Substitutions in a minibinder against a Pseudomonas LytTR family protein

The starting design is a 63-residue helical minibinder that lies across strands and loops of its target, a LytTR family transcriptional regulator DNA-binding domain-containing protein from Pseudomonas. All structures here are predicted, and all outcomes are computed from their interfaces rather than measured.

Target sequence: MELHRYSKNHRLKPEQVEASEFIIFWAEHKFVCGLDADGVEWLLVDGHTLKEILANTLGFVRIHRRMIVKVDAIDHLVARTPPGGSRETYCMVGERELQISRQCRSGVKAQYRLSVSTRRATTEKPA

Starting design: QEPLTEQEIKEGYKHLEWLGYMTGKDAAAMTDGEERRRYVEEMQRNMAEIARELEEAARRLAQ

Structure prediction before any mutation:
Amino acid sequence: MELHRYSKNHRLKPEQVEASEFIIFWAEHKFVCGLDADGVEWLLVDGHTLKEILANTLGFVRIHRRMIVKVDAIDHLVARTPPGGSRETYCMVGERELQISRQCRSGVKAQYRLSVSTRRATTEKPA
Amino acid sequence: QEPLTEQEIKEGYKHLEWLGYMTGKDAAAMTDGEERRRYVEEMQRNMAEIARELEEAARRLAQ
């Protein structure tokens, strides 16, 4: 899926990019943003929504209402229960610890398991 | 070079708003006061350049 994005390094016109170049998309206030594989943050052009991106781009999963992540960029899942609290589940993406909403847990776990199975098959191949 | 459309000018102002928002967030995370000041000044210069270009584009469109 083609997207258009603005950088922090000020450019008057947006640049075209493939959605697959990002590892995280999120909504923050009125902005829809993306983080690329190099850790650079971008603003997406008006009209791009997380719903549209998720529907038209393979390999992403919603982790909560305002955020979708590239499944292959998830290093691992972490679950913990704080004292007096409910179980919390997170996905680790680089140095980022991103909380997964209760509604999204089963979907994220399923997609992560499939991704890990594919990674193990790829890394166990003889060179 | 093609002139900006009305929609592209609107998007440019939203981009400018985002830059101001991100500048505030990034500056708040900086611990060194001199580095923070230089960063904010650089971002303000960048935003002023964008604002001038958008104002000129808007004037051209109104003609």

The binder's first helix supplies most of the interface. Its His15 rests on target Tyr6 and Leu43, while its Trp18 and Tyr21 meet target Phe31. Binder Lys14, Glu17, Lys25 and Asp26 form salt bridges with target Asp46, Lys30, Glu28 and Lys8, respectively. The second helix touches the target loop carrying His10 and Leu12. Each design below alters the parent sequence, meaning the best binder so far.

1. Lysine in place of Ile50, in the second helix, is strongly disfavored by the calculation. Isoleucine lies against target His10, whereas the lysine design cannot be placed reliably on the target. A charge may be poorly accommodated here, though there are no new contacts to inspect.

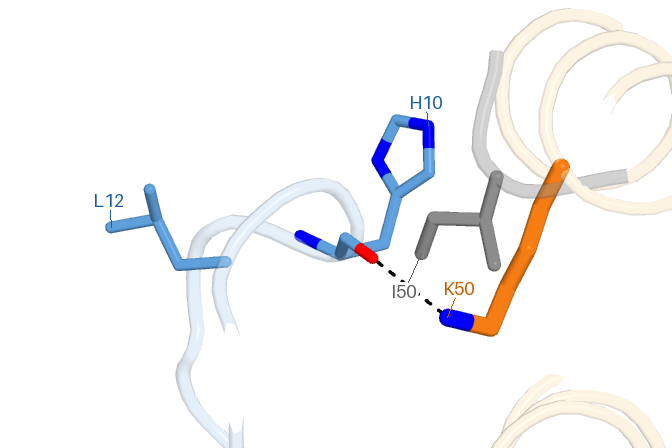
Lysine in place of Ile50 near target His10 and Leu12, with the old side chain gray, the new one orange and target residues blue. Only one of the repeated predictions is pictured each time, with dashes for its possible hydrogen bonds; a bond that most other predictions lack is treated as absent in the text.

2. Tryptophan in place of His15, in the first helix, is predicted to bind better. It keeps histidine's contacts with target Tyr6 and Leu43 and the hydrogen bond to the Ser7 backbone, and also reaches target His10 and Arg11. The larger ring probably fills the space between strand and loop while still offering an NH donor. Although binder Lys14 draws away from target Lys30 and Phe31, this design becomes the parent sequence.

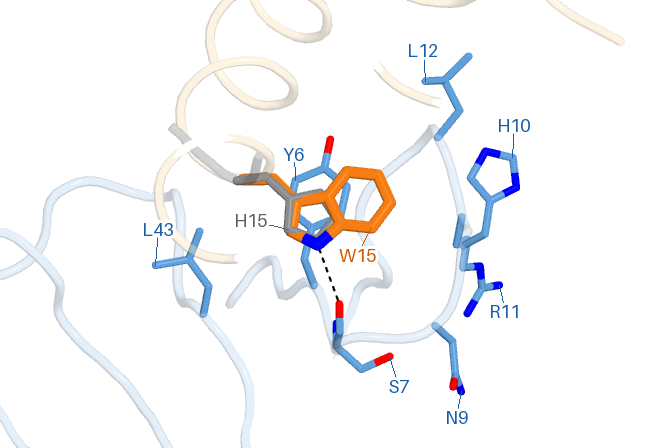
Tryptophan in place of His15, with target Tyr6, Ser7, His10, Arg11 and Leu43.

3. With leucine in place of Trp15 and alanine in place of Glu53, predicted binding is worse. Leucine retains target Tyr6 and Leu43 but loses Ser7, His10 and Arg11. On the second helix, alanine gives up a hydrogen bond to target His10 and only grazes Leu12. Both substitutions thin the contact with the same loop, so either could contribute.

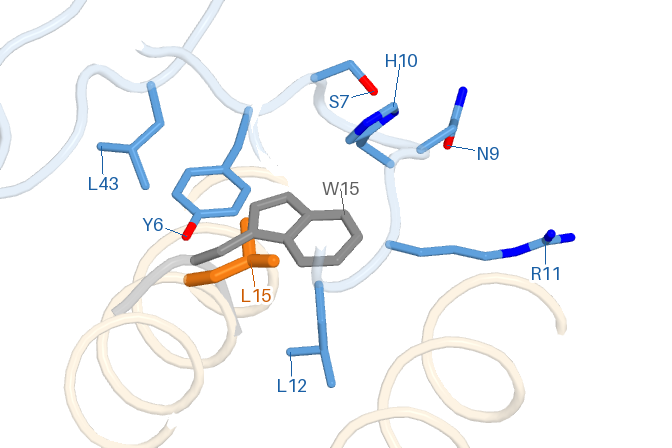
Leucine in place of Trp15, with target Tyr6, His10 and Leu43.

4. The calculation heavily disfavors lysine in place of Met43. This second-helix methionine has no persistent contact with the target, yet the new design has no dependable binding arrangement. Interface contacts do not explain this; methionine may support the binder's own fold.

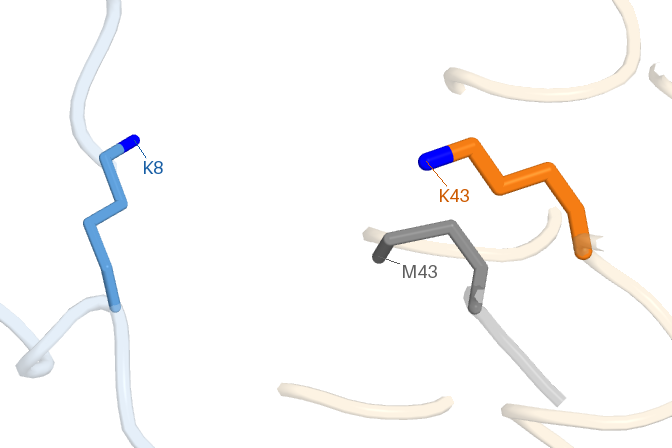
Lysine in place of Met43, with target Lys8.

5. Aspartate in place of Glu17 leaves predicted binding about the same. The shorter first-helix side chain keeps the salt bridge to target Lys30 but no longer lies against Lys30 and Phe31, suggesting that charge matters more than length. The parent sequence keeps glutamate.

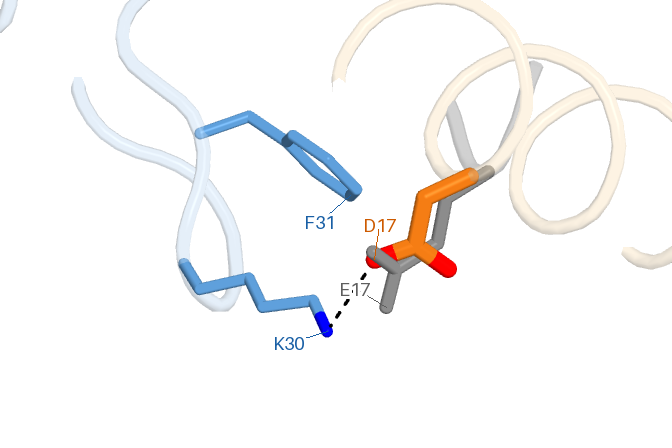
Aspartate in place of Glu17, beside target Lys30 and Phe31.

6. Phenylalanine in place of Trp15, together with tyrosine in place of Asp26, is predicted to bind much worse. Phenylalanine touches target Tyr6 and Leu43 but loses the Ser7 hydrogen bond and the reach to His10 and Arg11. Farther along the helix, tyrosine trades a salt bridge with target Lys8 for contact with Glu41. The two effects cannot be separated.

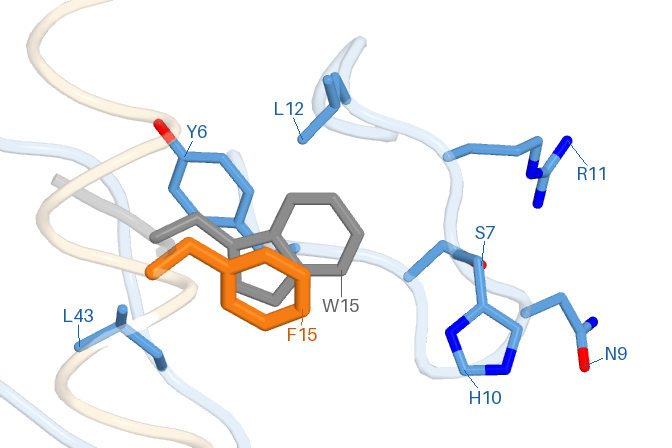
Phenylalanine in place of Trp15, with target Tyr6, Ser7 and Leu43.

7. Tyrosine in place of Trp15 is disfavored by the calculation. It keeps tryptophan's partners and adds target Leu12 and hydrogen bonds to the His10 and Arg11 backbone, so its own contacts do not explain the result. The cost may lie elsewhere: binder Glu2 and Leu4 lose contacts with target Lys13, and binder Glu53 its hydrogen bond to target His10.

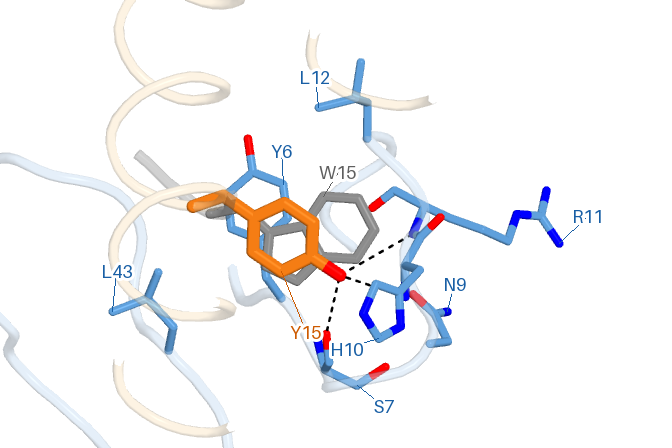
Tyrosine in place of Trp15, with target Ser7, His10, Arg11 and Leu12.

8. Leucine in place of Trp15, now alone, is predicted to bind worse. Again only target Tyr6 and Leu43 remain as partners. A smaller hydrophobic side chain with no donor seems unable to engage the loop, which could be enough to account for design 3.

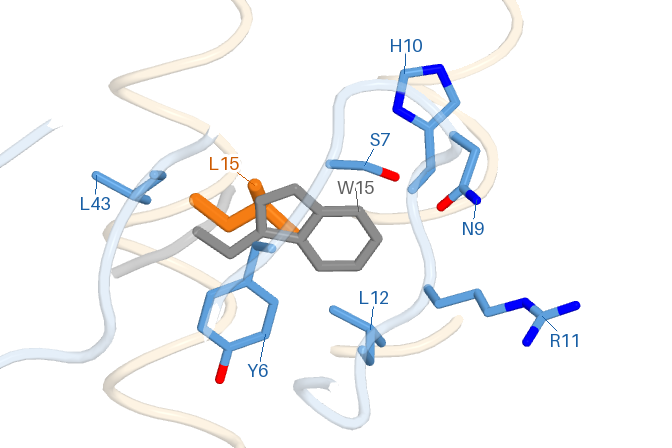
Leucine in place of Trp15, with target Tyr6, Ser7, Arg11 and Leu43.

9. Tryptophan in place of Glu11 and isoleucine in place of Trp18 make predicted binding much worse. Early in the first helix, the new tryptophan spreads beyond target Val45 to His4, Pro14 and Asp46. Isoleucine keeps target Phe31 and Leu43 but loses Ser7, Lys8 and Trp42, and binder Trp15 and Glu17 lose their hydrogen bond and salt bridge. Removing the broad ring at position 18 is a plausible cause, though it is not isolated.

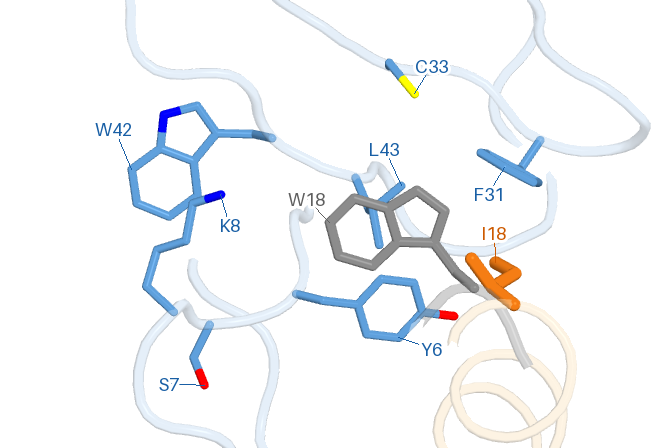
Isoleucine in place of Trp18, with target Lys8, Phe31, Trp42 and Leu43.

10. Aspartate in place of Glu2 with phenylalanine in place of Leu4 is strongly disfavored by the calculation. Both sit in the binder's opening loop. Position 2 loses its backbone hydrogen bond to target Lys13, while phenylalanine meets target Leu12 and Lys13 as leucine does. These modest changes do not readily explain so large a decline.

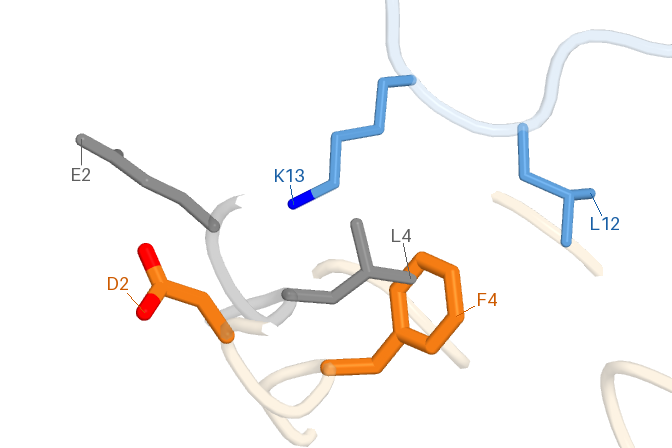
Aspartate in place of Glu2 and phenylalanine in place of Leu4, with target Leu12 and Lys13.

11. Tryptophan in place of Leu54 is predicted to bind far worse. Leucine rests on target Leu12, whereas tryptophan merely brushes His10, and neighboring binder Glu53 also leaves target Leu12. The ring may be too bulky for the second helix to settle against this loop.

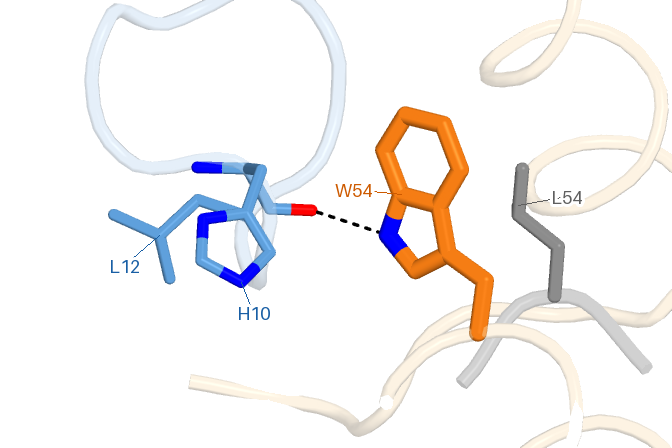
Tryptophan in place of Leu54, near target His10 and Leu12.

12. The calculation disfavors glycine in place of Ile50. Contact with target His10 disappears, and binder Trp15 loses target Arg11. Glycine's flexibility may also loosen the helix.

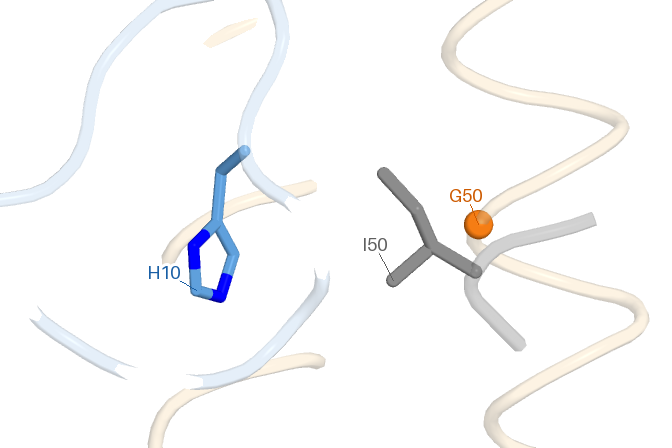
Glycine in place of Ile50, near target His10.

13. With tyrosine in place of Glu17, predicted binding falls sharply. The ring still lies against target Lys30 and Phe31 but cannot form the salt bridge. Since aspartate is tolerated, negative charge appears to be the useful feature here.

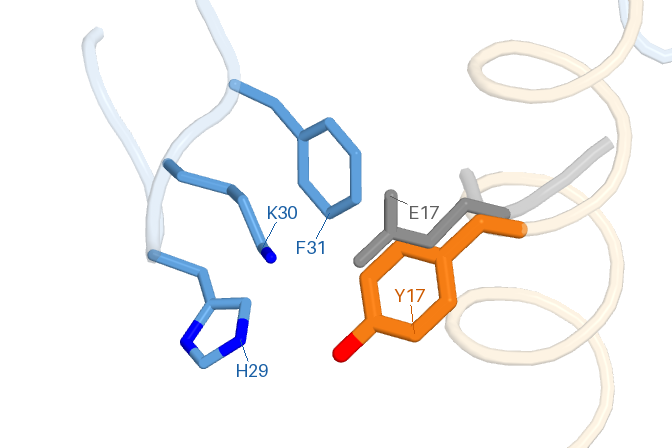
Tyrosine in place of Glu17, with target His29, Lys30 and Phe31.

14. Arginine in place of Leu19 is predicted to bind much worse. This first-helix leucine leans on target Lys8, and the arginine design yields no trustworthy complex. Repulsion between the positive side chains is a possible reason.

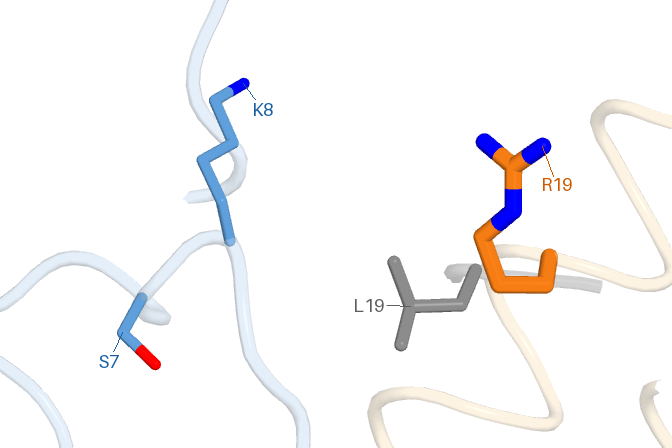
Arginine in place of Leu19, near target Ser7 and Lys8.

15. Leucine in place of Lys14 is favored by the calculation. In the parent sequence, lysine only skims target Lys30, Phe31, Leu43 and Leu44; leucine settles against Phe31 and Val45. A nonpolar side chain probably suits this hydrophobic patch better. The new parent sequence carries Leu14 and Trp15.

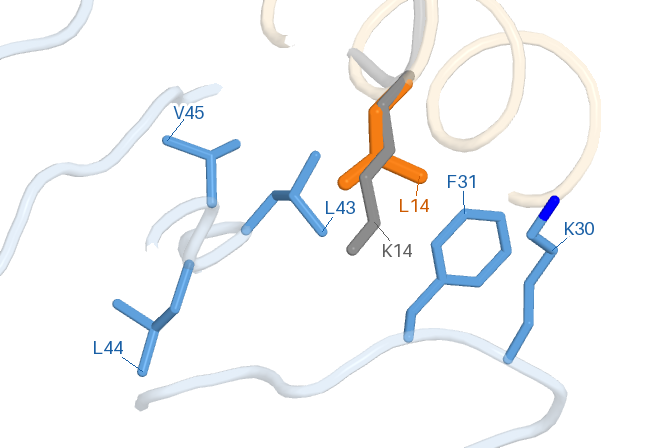
Leucine in place of Lys14, with target Lys30, Phe31 and Val45.

16. Asparagine in place of Trp15 gives far worse predicted binding. It holds target Tyr6 and Leu43 but loses His10, Arg11, Leu12 and the Ser7 hydrogen bond. Although it has a donor, it is probably too short to span the site.

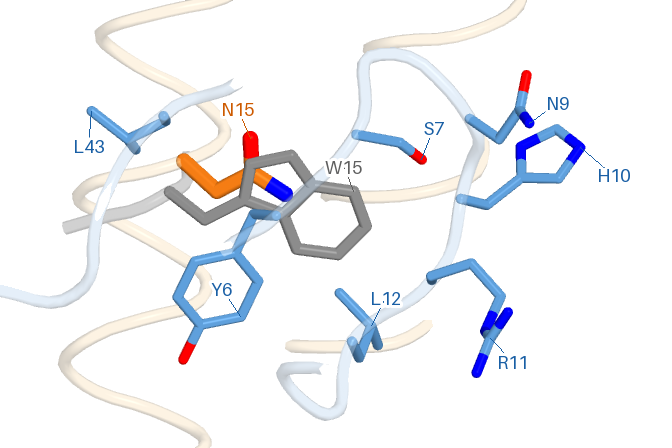
Asparagine in place of Trp15, with target Tyr6, Ser7, Leu12 and Leu43.

17. Serine in place of Ile50 and valine in place of Glu53 make little difference to the calculation. Serine scarcely reaches target His10 and Leu12, while valine keeps the Leu12 contact without the His10 hydrogen bond. These His10 contacts may be dispensable, or the substitutions may offset each other. Neither is carried forward.

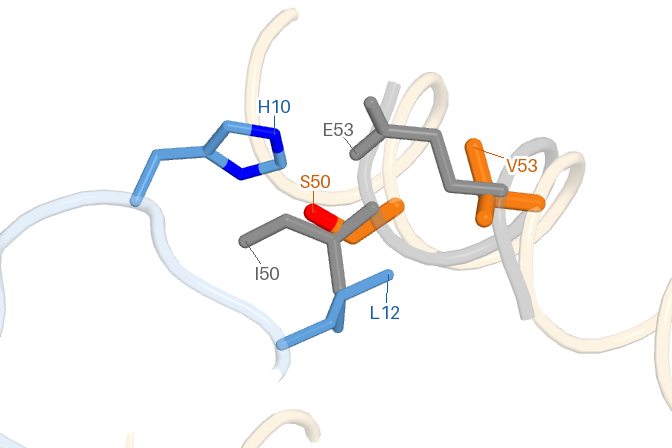
Serine in place of Ile50 and valine in place of Glu53, with target His10 and Leu12.

18. Alanine in place of Glu11 with arginine in place of Glu49 is predicted to bind better. Alanine preserves the contact with target Val45, while second-helix positions 49, 50 and 53 lose contacts with target His10. Binder Glu8 gains a salt bridge to target Lys13 and contact with Pro14. A smaller, uncharged residue at position 11 may let the first helix sit closer, but neither substitution is tested alone. Both enter the parent sequence.

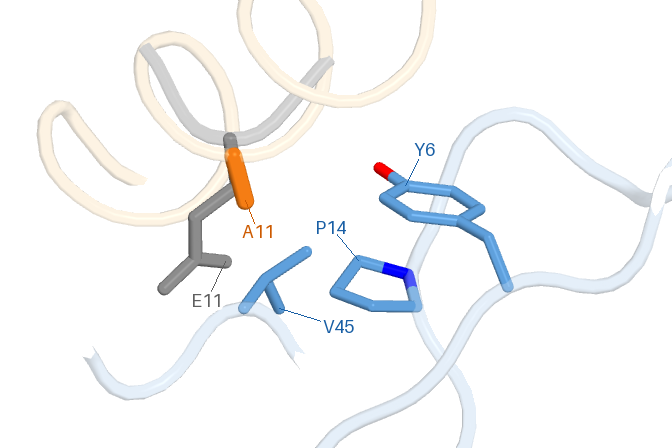
Alanine in place of Glu11, with target Tyr6, Pro14 and Val45.

19. Glycine in place of Trp18 is strongly disfavored by the calculation. It removes the ring that covers target Ser7, Lys8, Phe31, Trp42 and Leu43, and no reliable placement emerges. This suggests that Trp18 is an anchor, although glycine may also weaken the helix.

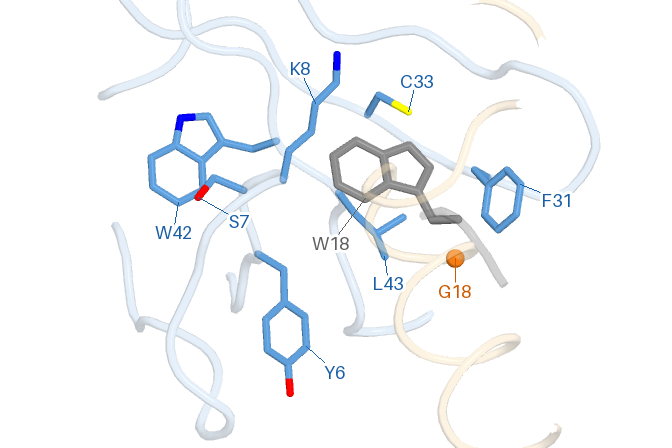
Glycine in place of Trp18, overlaid on the parent sequence's pose, with target Lys8, Phe31, Trp42 and Leu43.

The best overall is design 18, which carries Ala11, Leu14, Trp15 and Arg49. It is predicted to bind far better than the starting design, and its interface is modelled with confidence.

Final design: QEPLTEQEIKAGYLWLEWLGYMTGKDAAAMTDGEERRRYVEEMQRNMARIARELEEAARRLAQ

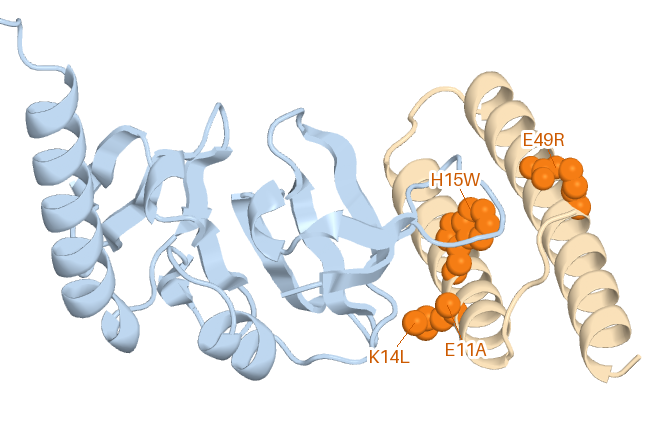
The final complex, with the target pale blue, the binder pale orange and side chains that differ from the start as orange spheres.

Against this target, the predictions favor a first helix with tryptophans at positions 15 and 18. Binder Trp15 links target Tyr6 and Leu43 to the loop from Ser7 to Leu12, and Trp18 covers the adjoining strand surface. Around them, the favored pattern is leucine at 14 against target Phe31 and Val45, an acid at 17 for target Lys30, and leucine at 19 against target Lys8. Binder Ala11 and Arg49 are favored as a pair. Binder Tyr21 and Lys25 meet target Glu28, and binder Asp26 pairs with target Lys8, though none is tested alone.

The predictions argue against replacing either tryptophan, putting positive charge at 19, 43 or 50, using glycine at 50, placing a bulky ring at 17 or 54, or combining aspartate at 2 with phenylalanine at 4.